A phenylalanine on one of the target's helices offers its aromatic ring to a binder, in a site otherwise notable for its many acidic side chains. The target is a Roadblock/LC7 domain-containing protein from Myxococcia, possibly just one domain of it.

Target sequence: MQIADVSASDRRNRRSDDLATALRFLLAAQRDRAGLTHLILADSEGMLIAWDGDAAECEELAAYAPFIARGEGYVLDSRRLAGVSVHTFKVRNDEELLLLLRGPGEADSLASTLLSSIEGVARILAR

The binder is an antibody Fv with a heavy chain (HC) and a light chain (LC), each numbered sequentially rather than by an antibody convention.

Starting design: VH: QVQLLESGAELARPGASVKLSCKASGYTSTSKTRQWVRQRPGQGLEWIGAINPLYGTTRYSQKFKGKATLTADTSSSTASMQLSSLASEDSAVYYCARFPPDGDYWGQGTSVTVSS VL: DIQMTQSPSSLSASLGGKVTITCKANQDISILFAWYQHKPGKGPRLLIYYLFKLGSGISSRFSGSGSGRDYSFSISNLEPEDAATYYCLQRSKTSKTFGGGTKLEIK

Co-folded model of the target and the binder:
């Protein structure tokens, strides 16, 4: 009987799938709890990592996120930015990530949701 | 100084598959999104897709769905693209790259030639 | 995917002159738009990103503008080294699209 070694790449791929699932569940729970229309995690280039909300709208918002995060959102149509906030935070290996929130809410409630979401993302990625 | 080092030229028969690689050197972060672009002889640049190597998230041009499969291994700082069901139209130079704001870095290009 | 129609496909111009190249999208896009220069035997080089921002070390002879579906790129005070093929790239979605390219010759 030949026993095949599971490569580091194979183990990492399975761990990556588990992380993606955990991130999706976290974002769904936070979006629902806070009454948001969109909650999006993207990398610094605007590549979607995980999201909850309308898929087409999330893809578009993620592409804008790096621009908005750099304070350059003022050149976009203000209707596209209604209810949108983008927050930059660092995770392992000093990777910068973008969290985009869209929806109604008071500033204090959105700040709490932001903090909880960032802490959850960081916890999941530390696994 | 950041470099993207691509694998060597490939010669393949129609219907075969090849796997191209793109290794990042000269930096410590393996998490930045890698882009893939091709240029067929006498043609313009075509965006194929992108992968975030840390999370495995991919996006593909509609044209290349089913043709290209992107993977990455952060421990080796290597992103890979498998091209399947090769046809003569797939003969091209294939680039890996990083786009702004993650920089403007391009590999040297990998030539793929598909012939019978 | 968004389709980009770039024109003209080729262009000839004199030293010291000015050229303008256009890209038209098949749907509304925004300032998430870039212009690249590509010379034979070299990798592409970023000239302009986010519609009008110059890349690192890029001359102010290069400029970009546009809105909606119509975008343009200009090179002023043409120099011999400007002979190249130029491409637009739309990035308004995570899926990206290059224009078909414009080959510029300096006569």

Every structure and binding outcome here comes from a prediction model, not an experiment. Each candidate is built from and compared with the template, the best design so far.

## Two positions in CDR-H2

What does HC I51A + Y55N do? The candidate ranks far worse and cannot be placed confidently on the target. In the template, Ile51 only grazes target Met47, whereas Tyr55 lies against target Ile49, Leu97 and Leu125 and makes a backbone hydrogen bond with Ser16. Losing that ring from a hydrophobic patch is the likelier cause, though the substitutions are not separated.

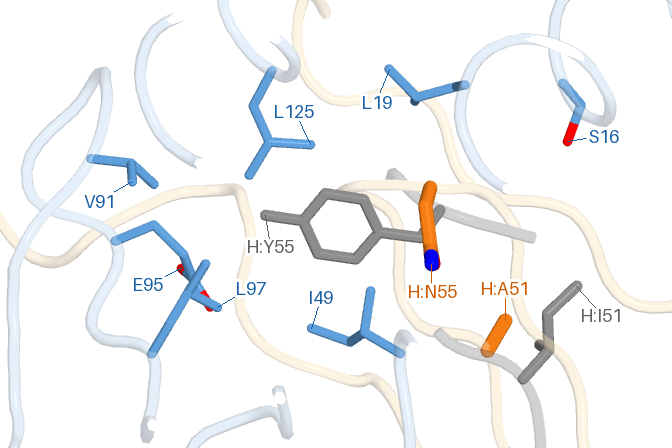
HC Y55N + I51A near target Ile49, Leu97 and Leu125, with old side chains gray, new ones orange and target residues blue. The close-ups each come from a single predicted structure, whose polar contacts are dashed; the text follows the consensus of the predictions, so the two can differ.

## Around target Ser44

How does HC K32A + D102V fare? It is a poorer predicted binder, with an uncertain pose. Lys32 in CDR-H1 and Asp102 in CDR-H3 both hydrogen-bond to target Ser44. Neither new side chain can do so, and either loss could matter.

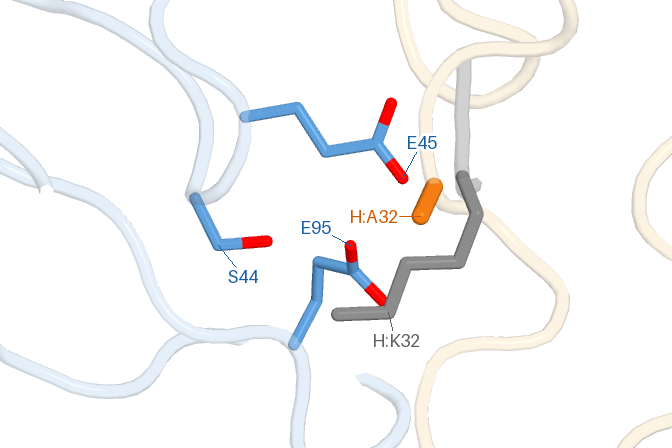
HC K32A near target Ser44, Glu45 and Glu95.

## Glutamate at HC 52

Can HC N52E serve in CDR-H2? By the model it is less likely to bind, and no reliable pose emerges. Asn52 hydrogen-bonds to target Asp43. Glutamate probably clashes with that aspartate, replacing a hydrogen-bond donor with a like charge.

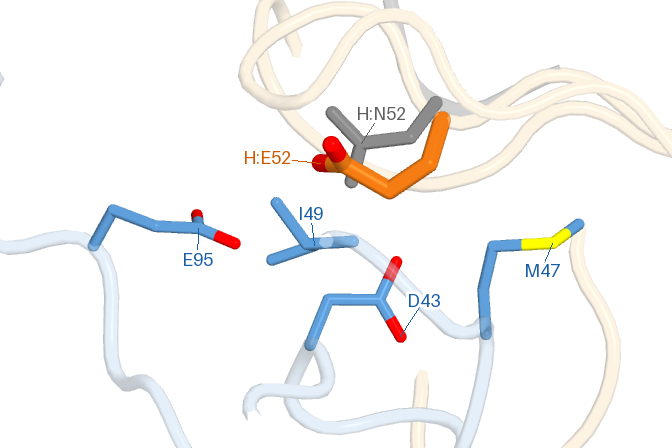
HC N52E, overlaid on the template's pose, near target Asp43 and Met47.

## One substitution in each CDR3

What about HC D102N + LC K96A? Predicted affinity is much lower, and the placement is unresolved. Asparagine could in principle keep Asp102's hydrogen bond to target Ser44, but alanine cannot reproduce Lys96's salt bridge with target Glu45. That makes the lysine a plausible suspect, without proof.

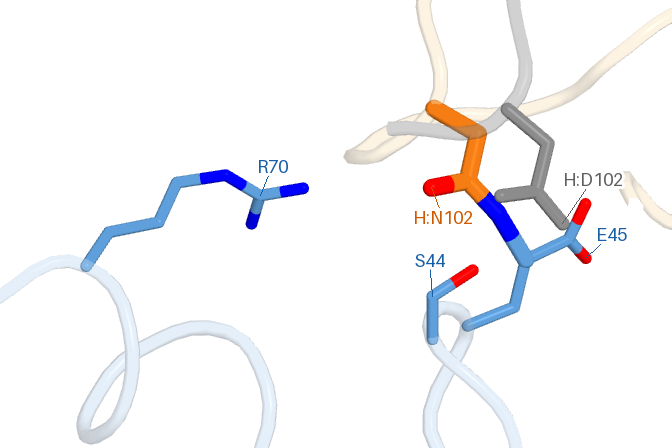
HC D102N near target Ser44, Glu45 and Arg70.

## Histidine and phenylalanine

How do the two rings of HC D102H + LC L32F compare? They are far inferior by the score and yield no dependable pose. Leu32 in CDR-L1 nestles against target Ala63, Tyr64 and Phe67, where phenylalanine may be too bulky. Histidine could equally disturb the contact with target Ser44.

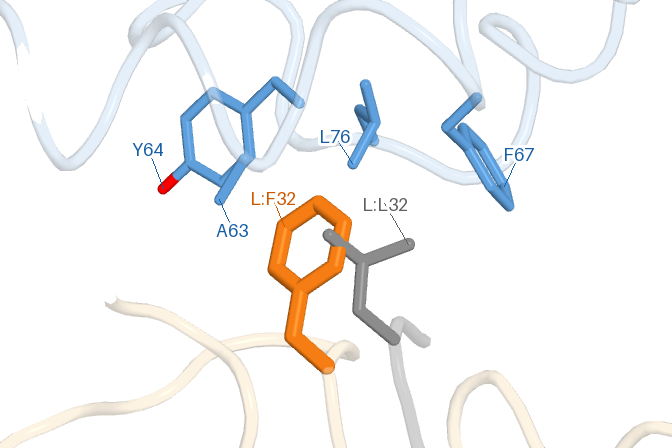
LC L32F near target Ala63, Tyr64 and Phe67.

## Two hydroxyl groups

What follows from HC S31G + LC T94F? The candidate ranks better and becomes the template. Ser31 in CDR-H1 hydrogen-bonds to and rests against target Glu95, which glycine hardly reaches. In CDR-L3, Phe94 gives up threonine's hydrogen bond to target Glu59 but still packs there. Added loop freedom or a broader packing surface might outweigh the lost bonds.

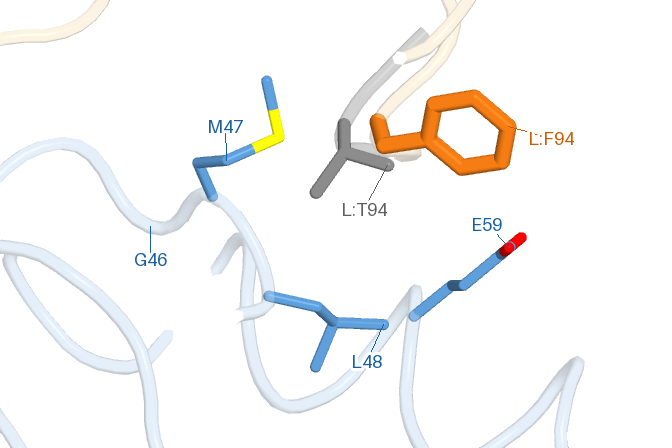
LC T94F near target Met47, Leu48 and Glu59.

## Isoleucine at HC 52

Does HC N52I suit the site? It is a much poorer predicted binder. Isoleucine leans on target Met47, but the hydrogen bond to Asp43 disappears. Together with the glutamate result, this suggests that the position needs a donor for that aspartate.

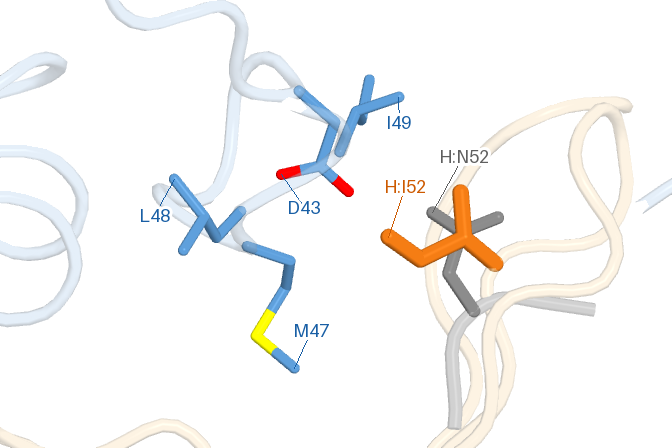
HC N52I near target Asp43, Met47 and Ile49.

## Arginine and threonine

Where does HC D102R + LC S30T land? It ranks far worse, with no trustworthy pose. In this template Asp102 has no consistent target contact, and Ser30 in CDR-L1 only brushes target Tyr64, so the contacts explain little. All four replacements of Asp102 so far accompany a decline, but each comes with a second substitution.

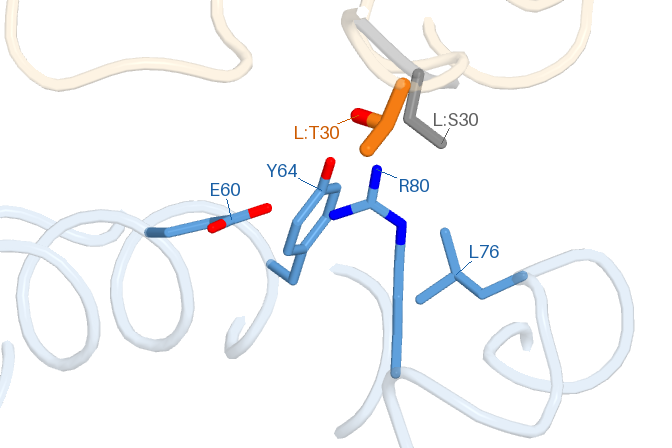
LC S30T, overlaid on the template's pose, near target Glu60, Tyr64 and Arg80.

## A framework position

What happens with LC Y49P, just before CDR-L2? Predicted affinity is higher, and the proline is carried forward. Tyr49 makes only glancing contact with target Arg70, and Pro49 has no stable contact at all. The interface does not explain the gain, though a change in the neighboring loop's shape might.

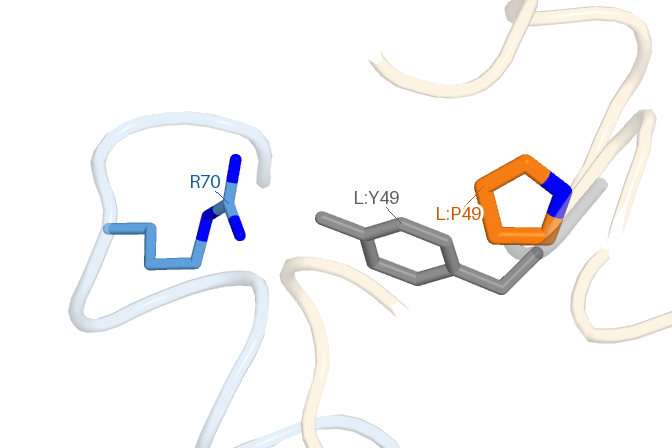
LC Y49P near target Arg70.

## CDR-L1 and CDR-L2

How does LC S30D + Y50S perform? It is superior by the score and takes over as the template. Asp30 keeps the packing and hydrogen bond that Ser30 now has with target Tyr64, and adds a salt bridge to Arg80, despite lying near the like-charged Glu60.

Tyr50 covers target Phe67, Glu72 and Val75 and hydrogen-bonds to Glu72, while Ser50 merely skims Phe67. Elsewhere, HC Ala50 comes to rest on target Met47. The new charge pair and a reseated interface could both contribute.

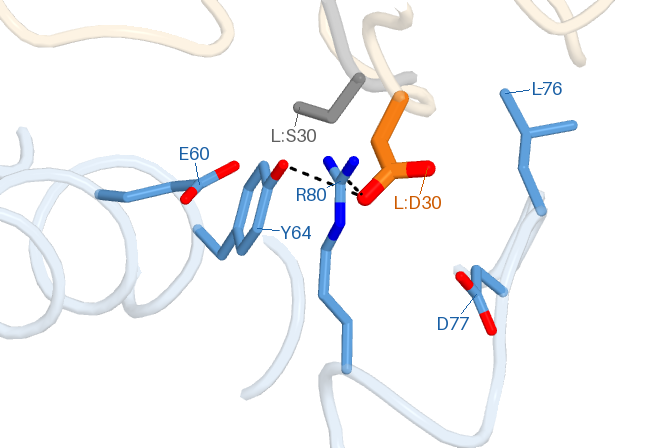
LC S30D near target Glu60, Tyr64 and Arg80.

## Revisiting HC 31 and LC 50

What if HC G31S + LC S50Y restores two original residues? The result is less likely to bind, by the model. Ser31 recovers its hydrogen bond to target Glu95, which Gly31 does not reliably touch. Tyr50 again packs on target Phe67 and Val75 and bonds to Glu72. These extra contacts do not account for the decline.

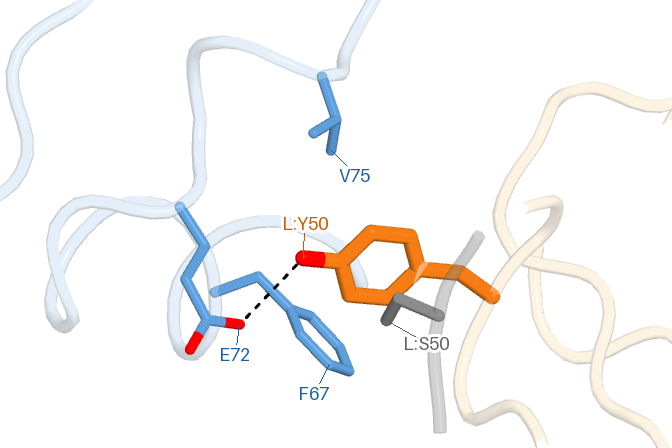
LC S50Y near target Phe67, Glu72 and Val75.

## Adjacent tyrosines

And LC P49Y + S50Y? This candidate ranks far worse. Both rings press on target Phe67, with Tyr50 also reaching Val75 and the backbone of Glu72. Meanwhile, LC Asp30 loses its hydrogen bond to target Tyr64, and HC Ala50 leaves target Met47. Bulk here may shift the whole binder, and keeping Asp30 is not enough to compensate.

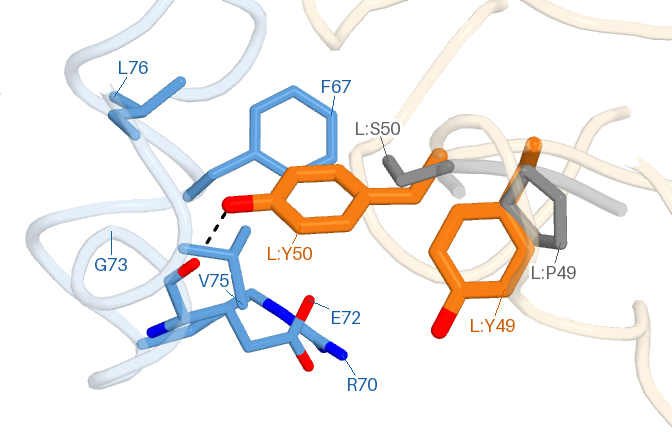
LC S50Y + P49Y near target Phe67, Arg70, Glu72 and Val75.

## CDR-H2 and CDR-H3

What is the effect of HC T57E + P100S? Predicted affinity is far lower, and the model settles on no clear pose. Thr57 lightly touches target Met47, Leu48 and Ile49, an unpromising setting for a charge. Pro100 packs on target Glu45 and may stiffen CDR-H3. Either substitution could be responsible.

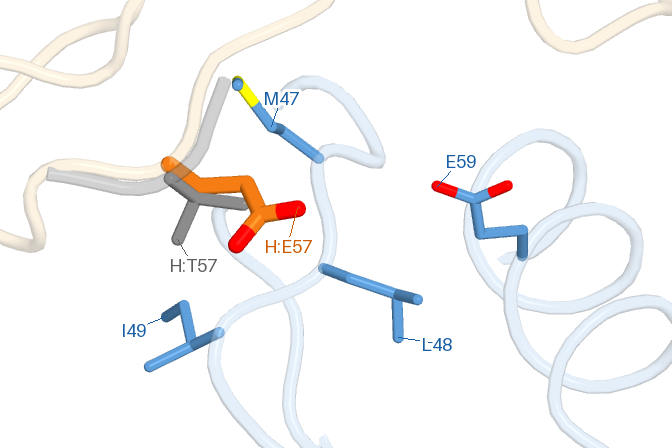
HC T57E near target Met47, Leu48, Ile49 and Glu59.

## HC 31 on its own

How does HC G31S behave alone? It is inferior by the score. Serine regains its hydrogen bond to target Glu95, and LC Leu51 picks up target Glu72. However, HC Tyr55 loses its own bond to Glu95, HC Ala50 leaves target Met47, and LC Asp30 no longer bonds to target Tyr64. Glycine appears to allow a better overall fit, and this substitution may explain the earlier decline with LC S50Y.

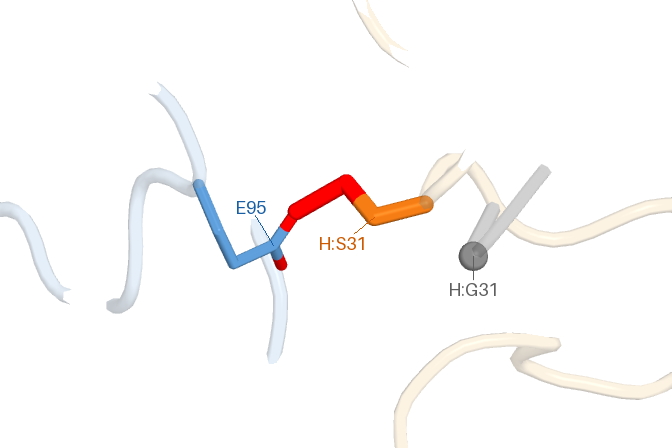
HC G31S near target Glu95.

## Two larger side chains

What comes of HC I51F + LC D30E? The candidate ranks about the same, so the template stays. Phe51 loses isoleucine's faint contact with target Met47, and HC Leu54 slips off target Glu95. Glu30 drops the hydrogen bond to target Tyr64 but keeps the packing and the Arg80 salt bridge. Either acid seems workable, although opposing effects could be cancelling.

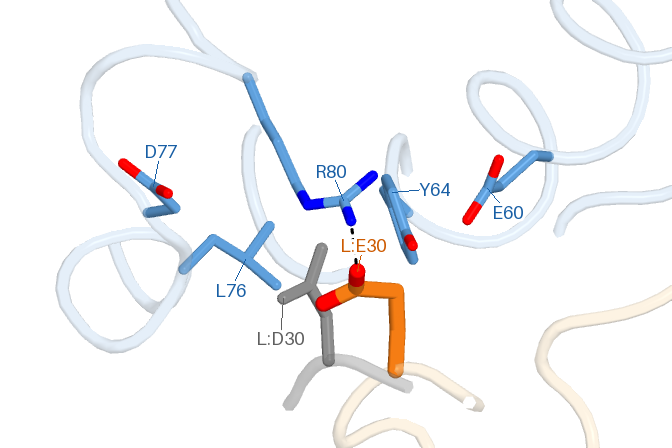
LC D30E near target Glu60, Tyr64 and Arg80.

## The resulting design

The best design combines HC S31G with LC S30D + Y49P + Y50S + T94F. It ranks far better than the start, and its predicted interface is confident.

Final design: VH: QVQLLESGAELARPGASVKLSCKASGYTSTGKTRQWVRQRPGQGLEWIGAINPLYGTTRYSQKFKGKATLTADTSSSTASMQLSSLASEDSAVYYCARFPPDGDYWGQGTSVTVSS VL: DIQMTQSPSSLSASLGGKVTITCKANQDIDILFAWYQHKPGKGPRLLIPSLFKLGSGISSRFSGSGSGRDYSFSISNLEPEDAATYYCLQRSKFSKTFGGGTKLEIK

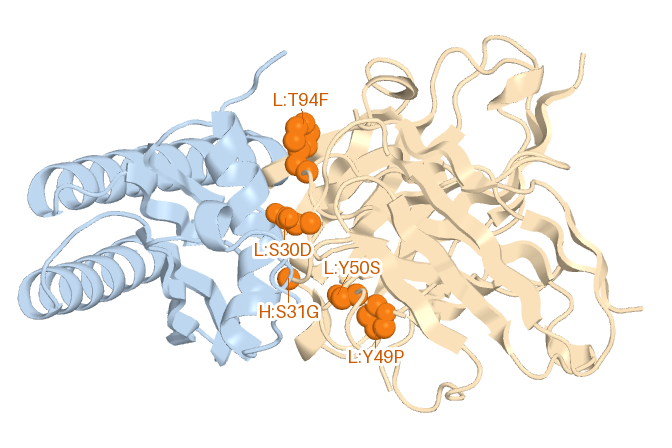
The final complex, with the target pale blue, the binder pale orange and side chains that differ from the start as orange spheres.

## What the target wants

The predictions favor hydrogen-bond donors and positive charges facing the target's Asp43–Glu45 loop. HC Asn52 has the most direct support and shares Asp43 with HC Thr33, while HC Lys32 meets Ser44 and HC Arg98 pairs with Glu45. HC Arg59 and LC Lys93 answer target Glu59 and Glu60, and an acid at LC 30 complements target Arg80.

For packing, the favored design places aromatic HC Tyr55 on target Ile49, Leu97 and Leu125, and LC Phe94 on target Glu59. Compact LC Leu32 and HC Pro101 meet target Phe67, with LC Ile31 on target Val75 and Leu76. Several of these roles rest only on the modelled structure or on paired substitutions.

The model prefers glycine at HC 31 and proline followed by serine at LC 49 and 50. It disfavors glutamate or isoleucine at HC 52 and twin tyrosines beside target Phe67, and it gives reason for caution in replacing HC Asp102, HC Pro100 or LC Lys96. Above all, it argues against adding a local contact at the expense of the wider fit.